# Reading a minibinder's interface with a TolB domain protein

The surface this binder covers is a patch of strands and loops where aromatic and aliphatic side chains lie among charged ones. It belongs to a TolB N-terminal domain-containing protein from the Bacteroidota/Chlorobiota group.

Target: MKKFAVIFVLSFIFCNYFSYSQPSGQIRVAVLPFENADGRMEFNTWSYKIQDSLTKYLKARDSEEYNYCVVPMDSIEAVLAEMNIDPTSPEYESDMWKAVEKLKCSRVIMGNFNVRGGKFLINCYIYIVDYKLADPRYQVKDIFKDMDKIYEAVPEIGNKLRPALLEKTQ

Starting binder, a helical protein of 81 residues: DDIEEFRRLLDKAKENPLKDISDDDKRQLVRLYIDLLKNGEFKDASDLSIDDQVVLVRALFALRDIDDPLIEEFKEVKRQA

Here is the predicted structure of the unmutated complex.
């Protein structure tokens, strides 16, 4: 190896080492399609509608990505496209964790909904990806919304979960 | 036993909300949790109260911030789950 090539390689290794040993940085958060816990496939479009709306809401609340960045829905769709995902599947959560292994995120938002008496009952959790552990400090449970008001759940969810994205620790 | 010591550390951490437990206590807490998961005493964090889960999460974050090697062992246990 030439003298200059050795010095360049060592400098490259050193720079990469610094990057890996840096303390926690910007949180990357992925919002997954919501599980349809109701089981009727006619509601499956809401799995993606709530996902899309919540993704846009969180991105708008930190549009310069100062605190966190939101994984684009296209990136999530690319990962999910190879999986035969059905929001009603009893294996939905397990399949989502397989998908998350392919995403480069430190937080993942997973939710579900049921339909009770013509209303959506919505739950949502934010997981620390490395631990597969829902953050117990920031849980969204039992949001009830009429069918024509489902999108009003999005700021309720976003506002309750956003504090988990403002922490300096990944 | 391990579950009694685990609960003692959880209670110690909750005793004074203004004073954090030592890094050694955090390591012992996480070590015991790992052992209790492996021996089947706990299936996951839902076996704990919300307040106990908060103690556990804070210990995990603190150990992560100092690059404690126990964090990589915890992640491996969770990966296998």
């Amino acid at each position: 190896m030439k003298k200059f090539a050795v010095i360049f390689v060592l400098s490259f290794i050193f720079c990469n080492y610094f990057s890996y040993s840096q303390p926690s940085g910007q949180i990357r958060v992925a919002v997954l399609p919501f599980e349809n816990a109701d089981g009727r496939m006619e509601f499956n479009t809401w799995s993606y509608k709530i996902q899309d709306s919540l993704t846009k809401y969180l991105k708008a609340r930190d549009s310069e990505e100062y605190n966190y960045c939101v994984v684009p829905m296209d990136s999530i769709e690319a990962v999910l496209a190879e999986m035969n995902i059905d929001p009603t599947s009893p294996e939905y959560e397990s399949d989502m964790w397989k998908a998350v292994e392919k995403l480069k995120c430190s937080r993942v938002i997973m939710g579900n909904f049921n339909v009770r008496g013509g209303k959506f009952l919505i739950n949502c959790y934010i997981y620390i990806v490395d631990y597969k552990l829902a953050d117990p400090r920031y849980q969204v449970k039992d949001i009830f919304k009429d069918m024509d008001k489902i999108y009003e759940a999005v700021p309720e969810i976003g506002n309750k979960l956003r504090p988990a994205l403002l922490e300096k620790t990944q | 036993d391990d579950i009694e010591e685990f609960r003692r550390l959880l209670d110690k951490a909750k005793e004074n909300p203004l004073k954090d437990i030592s890094d050694d206590d955090k390591r012992q807490l996480v070590r015991l949790y790992i052992d209790l998961l492996k021996n089947g005493e706990f299936k996951d964090a839902s076996d704990l109260s919300i307040d106990d889960q908060v103690v556990l999460v804070r210990a995990l974050f603190a150990l992560r911030d100092i690059d404690d090697p126990l964090i990589e062992e915890f992640k491996e246990v969770k990966r296998q789950a």

Every structure and every effect on binding here is a computer model's judgement, not a measurement. Each step mutates the best design so far, the incumbent, and is compared with it.

## Step 1: Ile50Gly

Q: Binder Ile50, in helix 3, grazes the target's Pro136 and Gln139. How does binding shift, if at all, with Ile50Gly?

A: No real shift is predicted, and the starting design remains the incumbent. Glycine still brushes Pro136, and binder Phe61 picks up target Arg137. The isoleucine's light contacts apparently contribute little.

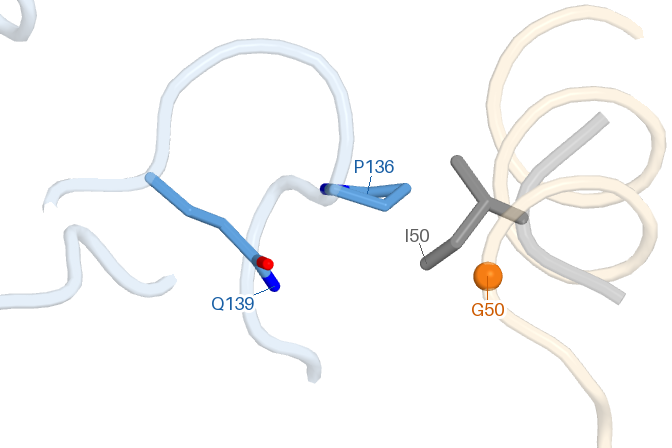
Ile50Gly beside target Pro136 and Gln139, with the old side chain gray, the new one orange and target residues blue. Dashes in these pictures mark polar contacts in a single prediction; a bond that most other predictions lack is treated as absent in the text.

## Step 2: Lys78Ala

Q: Binder Lys78, in helix 4, lies against target Tyr131 and Lys132. Does the Lys78Ala variant retain less affinity than the incumbent?

A: No, it is predicted to hold more, and becomes the incumbent. Alanine keeps the Tyr131 contact and forms a backbone hydrogen bond with Lys132. Elsewhere, binder Asp44, Ser46 and Gln53 engage target Ser94, Glu93 and Ala134, respectively. Removing a long, positive side chain beside a target lysine may let the binder settle closer.

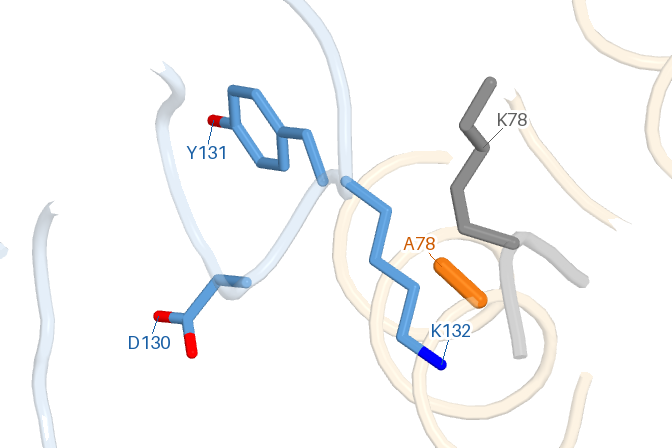
Lys78Ala with target Asp130, Tyr131 and Lys132.

## Step 3: Arg64Glu/Ile66Lys

Q: In binder helix 3, Arg64 skims target Tyr131, while Ile66 has no lasting contact. Could Arg64Glu/Ile66Lys cost the binder some grip?

A: No, the modelled grip tightens greatly, and both mutations carry forward. Glu64 hydrogen-bonds to Tyr131, whose hydroxyl suits a carboxylate, while Lys66 stays clear of the target. Binder Val57 also reaches Tyr131, though Ala78 leaves it and Phe74 loses target Leu133. The new bond is a plausible cause, but neither mutation is tested alone.

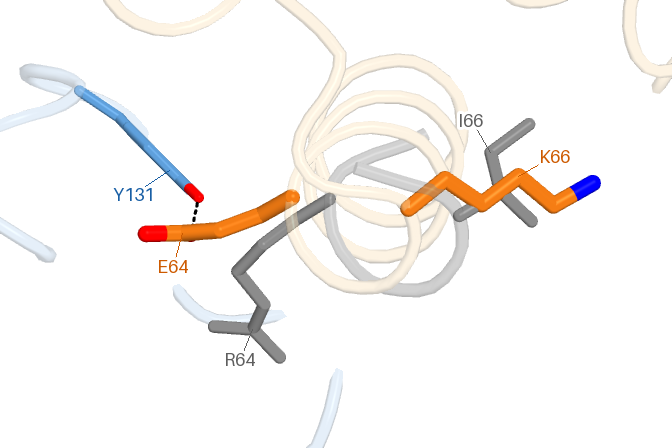
Arg64Glu/Ile66Lys with target Tyr131.

## Step 4: Arg79Lys

Q: Binder Arg79, in helix 4, lightly touches target Glu101 and Lys132. What is the expected outcome of Arg79Lys?

A: Probably much diminished binding, so the incumbent stays. Lysine brushes only Lys132, and the binder repositions: its Asp44 loses target Ser94 and Trp97, and its Glu64 approaches the like-charged target Asp130. Arginine's longer reach may matter, though such faint contacts hardly explain so large a drop.

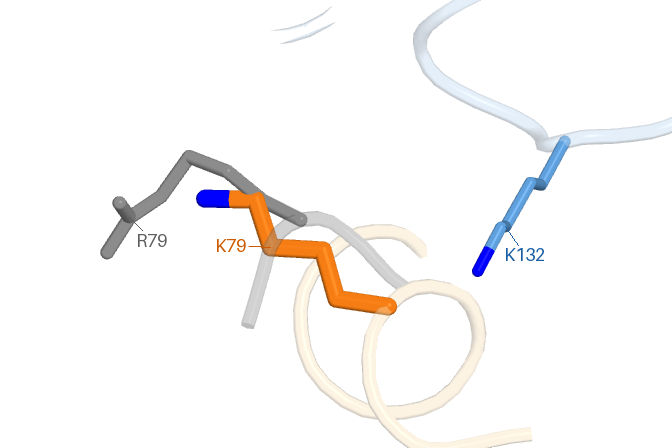
Arg79Lys beside target Lys132.

## Step 5: Phe42Ile

Q: Phe42 sits in a binder loop without persistent target contact. Is binding impaired by Phe42Ile?

A: No, it is predicted to be roughly preserved, and the incumbent stands. Isoleucine also stays off the target. Yet the binder moves, gaining and losing the same contacts elsewhere as in step 4, so those changes alone cannot account for that step's decline.

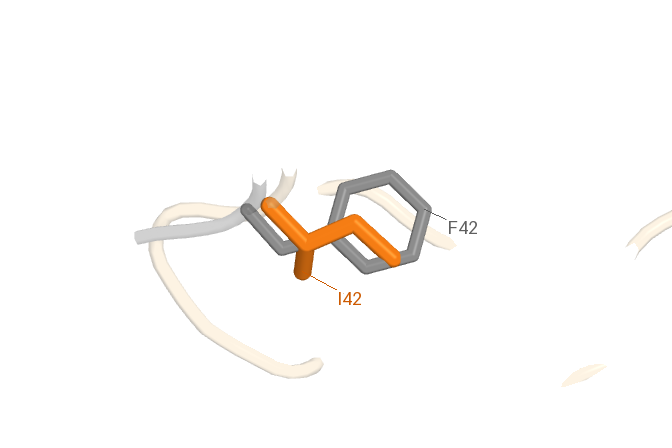
Phe42Ile, with the old binder laid onto the new pose and no target residue near enough to draw.

## Step 6: Gln53Phe

Q: Binder Gln53, in helix 3, rests on target Leu133 and hydrogen-bonds to the backbone of Ala134. Which way, if any, does Gln53Phe move binding?

A: Sharply downward in the prediction, and the mutation is dropped. The model cannot place this variant reliably, so its contacts are unknown. Phenylalanine cannot make the amide's hydrogen bond, and its ring may be too bulky here.

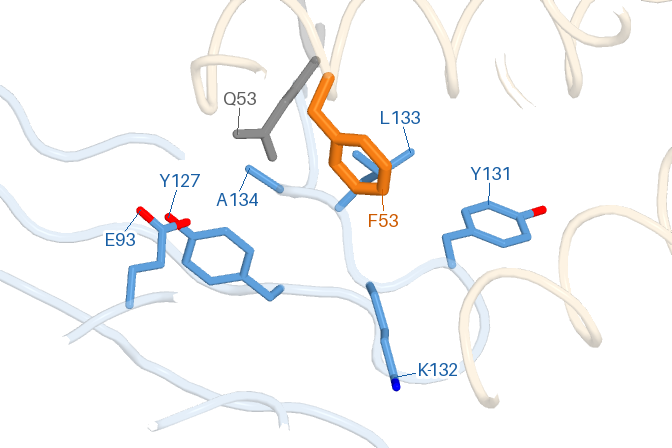
Gln53Phe laid onto the earlier design's pose, with target Glu93, Tyr127, Tyr131, Lys132, Leu133 and Ala134.

## Step 7: Phe74Tyr

Q: Binder Phe74, in helix 4, leans on target Tyr131. Does Phe74Tyr leave the binder with less affinity?

A: Yes, far less by prediction, so phenylalanine stays. Tyrosine keeps the contact and adds a hydrogen bond to Tyr131's backbone, but binder Asp51 loses its salt bridge with target Lys141. Accommodating the hydroxyl may cost more than its bond repays.

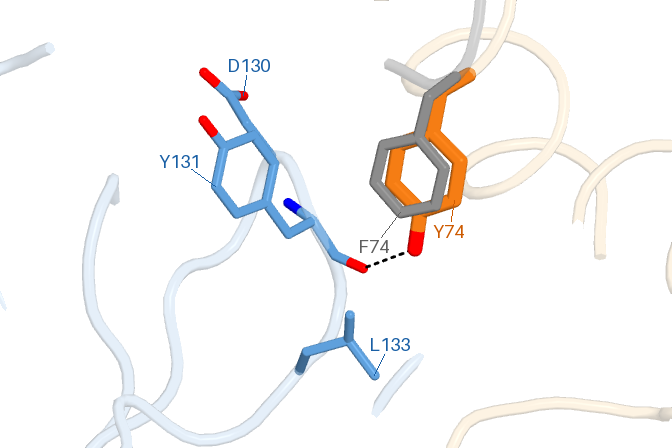
Phe74Tyr with target Asp130, Tyr131 and Leu133.

## Step 8: Leu56Glu/Phe74Leu

Q: Binder Leu56, in helix 3, meets target Leu133, and Phe74 meets Tyr131. Could Leu56Glu/Phe74Leu weaken the binder's hold?

A: Yes, the computed hold loosens greatly, and neither is kept. Both new residues retain their partners, but binder Val57 and Phe61 lose Tyr131, and the bridge from Asp51 to target Lys141 breaks. A charge against leucine, the loss of an aromatic ring, or both could be responsible.

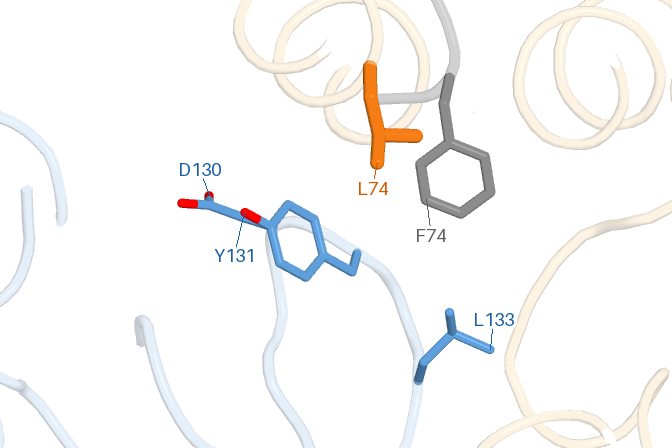
Phe74Leu with target Asp130, Tyr131 and Leu133.

## Step 9: Asp11Asn

Q: Binder Asp11, in helix 1, makes no regular contact with the target. What should we expect from Asp11Asn?

A: Probably diminished binding, which leaves the incumbent in place. Asparagine removes a negative charge but makes no contact either, so the interface offers no explanation.

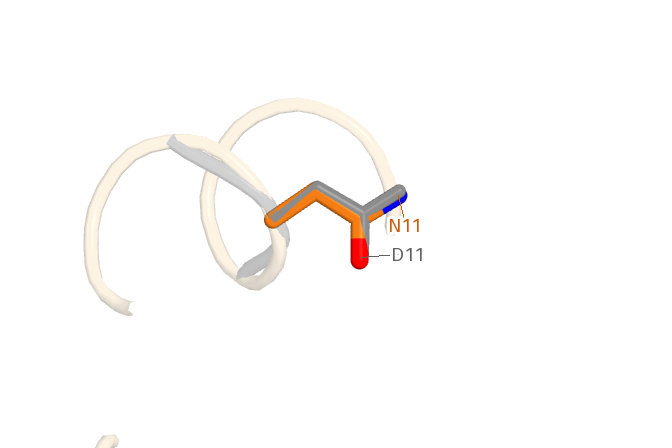
Asp11Asn, with the old binder laid onto the new pose and no target residue within drawing range.

## Step 10: Ile71Val

Q: Binder Ile71, in helix 4, has no consistent target partner. Does Ile71Val impair binding?

A: Not at all; predicted binding is enhanced, and this becomes the incumbent. Valine grazes target Tyr131, while binder Phe74 regains Leu133 and Ala78 regains Tyr131. Trimming one carbon may let helix 4 sit more snugly.

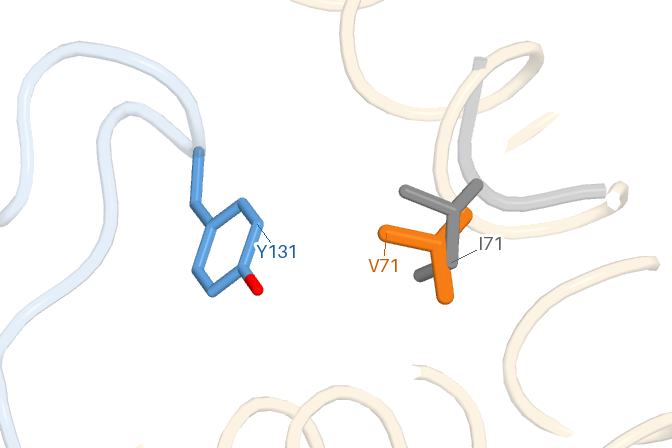
Ile71Val beside target Tyr131.

## Step 11: Glu64Asp/Phe74Tyr

Q: Binder Glu64 hydrogen-bonds to target Tyr131, and Phe74 now contacts both Tyr131 and Leu133. How does binding respond to Glu64Asp/Phe74Tyr?

A: It is predicted to fall, so neither mutation survives. The shorter aspartate loses the hydrogen bond and only skims Tyr131. Tyr74 keeps both contacts and again bonds to Tyr131's backbone, while binder Ala78 slips off that residue. Step 7 makes tyrosine a suspect, but this pair cannot apportion the blame.

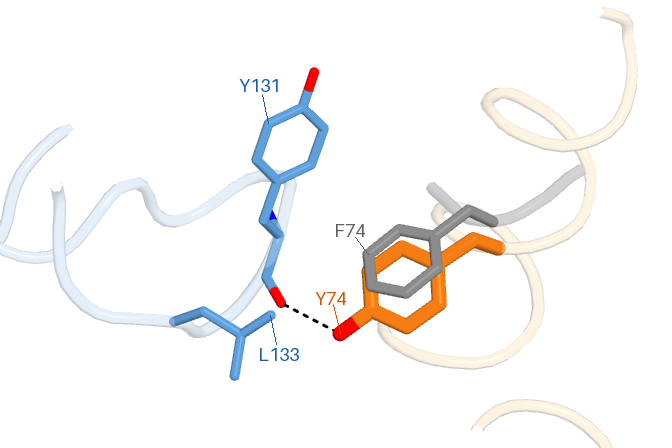
Phe74Tyr with target Tyr131 and Leu133.

## Step 12: Ala45Ser

Q: Ala45, in a binder loop, brushes target Glu93, Trp97, Lys132 and Leu133. Does the Ala45Ser variant retain less affinity?

A: No, its computed affinity is higher, and it takes over as incumbent. Serine hydrogen-bonds to Glu93 and Trp97. A hydroxyl can both donate and accept, which probably suits a tight spot between a carboxylate and an indole.

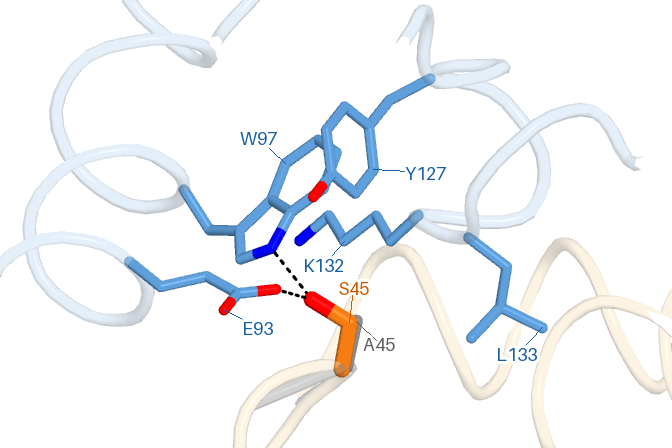
Ala45Ser among target Glu93, Trp97, Tyr127, Lys132 and Leu133.

## Step 13: Ser46Tyr

Q: Next along that loop, binder Ser46 touches target Glu93 and hydrogen-bonds to Ser94. Could Ser46Tyr cost some grip?

A: Yes, the modelled grip loosens, and serine stays. Tyrosine spreads across target Glu93, Met96 and Trp97 but gives up the Ser94 bond. Binder Asp44 also loses Ser94, and Ser45 loses its bond to Glu93. The ring seems to disrupt a polar network worth more than the added surface.

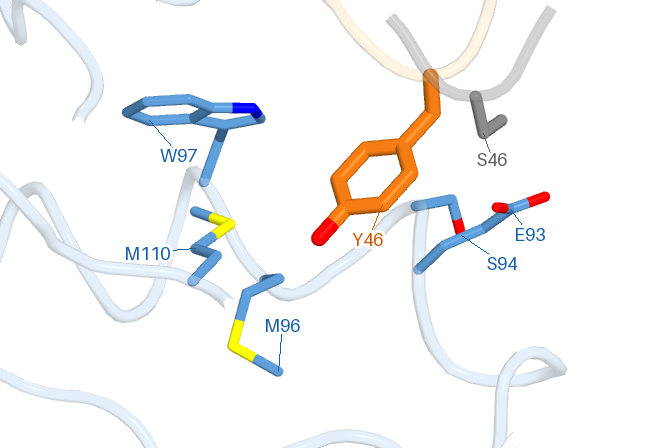
Ser46Tyr with target Glu93, Ser94, Met96, Trp97 and Met110.

## Step 14: Phe61Arg

Q: Binder Phe61, in helix 3, nestles among target Ile128, Tyr131, Pro136 and Arg137. What outcome is expected of Phe61Arg?

A: Probably a steep loss of binding, so the incumbent holds. Arginine forms a salt bridge with target Asp135 but approaches the positive Arg107 and Arg137. Binder Arg58 loses Pro136, and Phe74 loses Leu133. One bridge apparently cannot offset repulsion and lost hydrophobic contact.

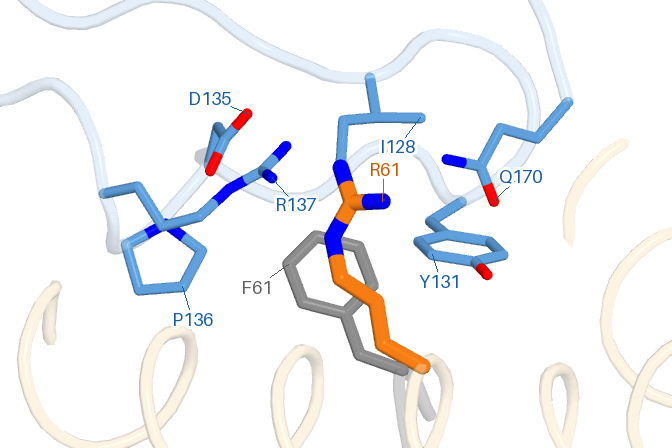
Phe61Arg with target Ile128, Tyr131, Asp135, Pro136, Arg137 and Gln170.

## Step 15: Asp1Ser/Ala81Gln

Q: At the binder's ends, Asp1 stays off the target and Ala81 grazes target Lys132. Is binding impaired by Asp1Ser/Ala81Gln?

A: No, predicted binding is about the same, and the incumbent remains. The new residues behave like the old, suggesting that the termini contribute little.

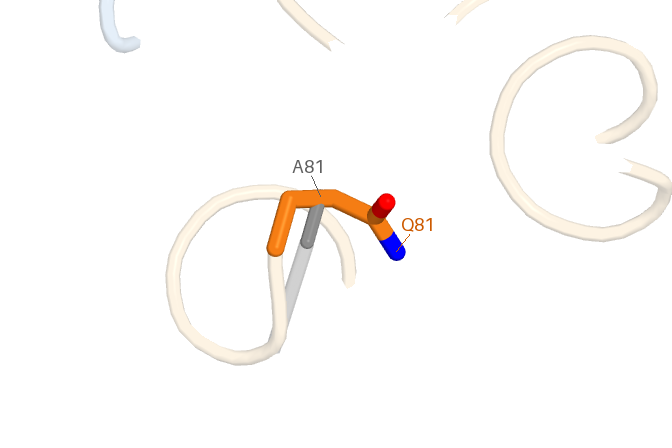
Ala81Gln, with no target residue close enough to draw.

## What the target asks of a binder

The best design comes from step 12 and carries Ala45Ser/Arg64Glu/Ile66Lys/Ile71Val/Lys78Ala. It is predicted to bind far better than the start, with a confidently modelled interface.

Final binder: DDIEEFRRLLDKAKENPLKDISDDDKRQLVRLYIDLLKNGEFKDSSDLSIDDQVVLVRALFALEDKDDPLVEEFKEVARQA

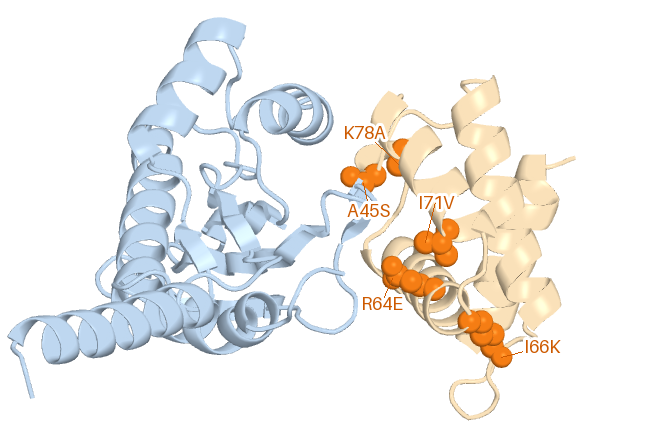
The final complex, target pale blue and binder pale orange, with side chains that differ from the start as orange spheres.

The predictions favor a hydrophobic core over target Tyr131, Leu133 and Pro136, built from binder Val54, Leu56, Val57, Leu60, Phe61 and Phe74, with phenylalanine preferred at the last two. Nearby, they favor compact side chains at binder positions 71 and 78, and arginine over lysine at 79.

Around that core, the favored design uses polar groups of suitable reach: binder Glu64 for target Tyr131, Gln53 for the Ala134 backbone, and the small Asp44, Ser45 and Ser46 for Glu93, Ser94 and Trp97. Salt bridges join binder Lys43 to target Glu91 and binder Asp51 to target Lys141.

The predictions argue against bulky rings at binder positions 46 and 53, a positive charge at 61, and a hydroxyl on the ring at 74. On this surface, an added bond is not expected to help if it unsettles the contacts around it.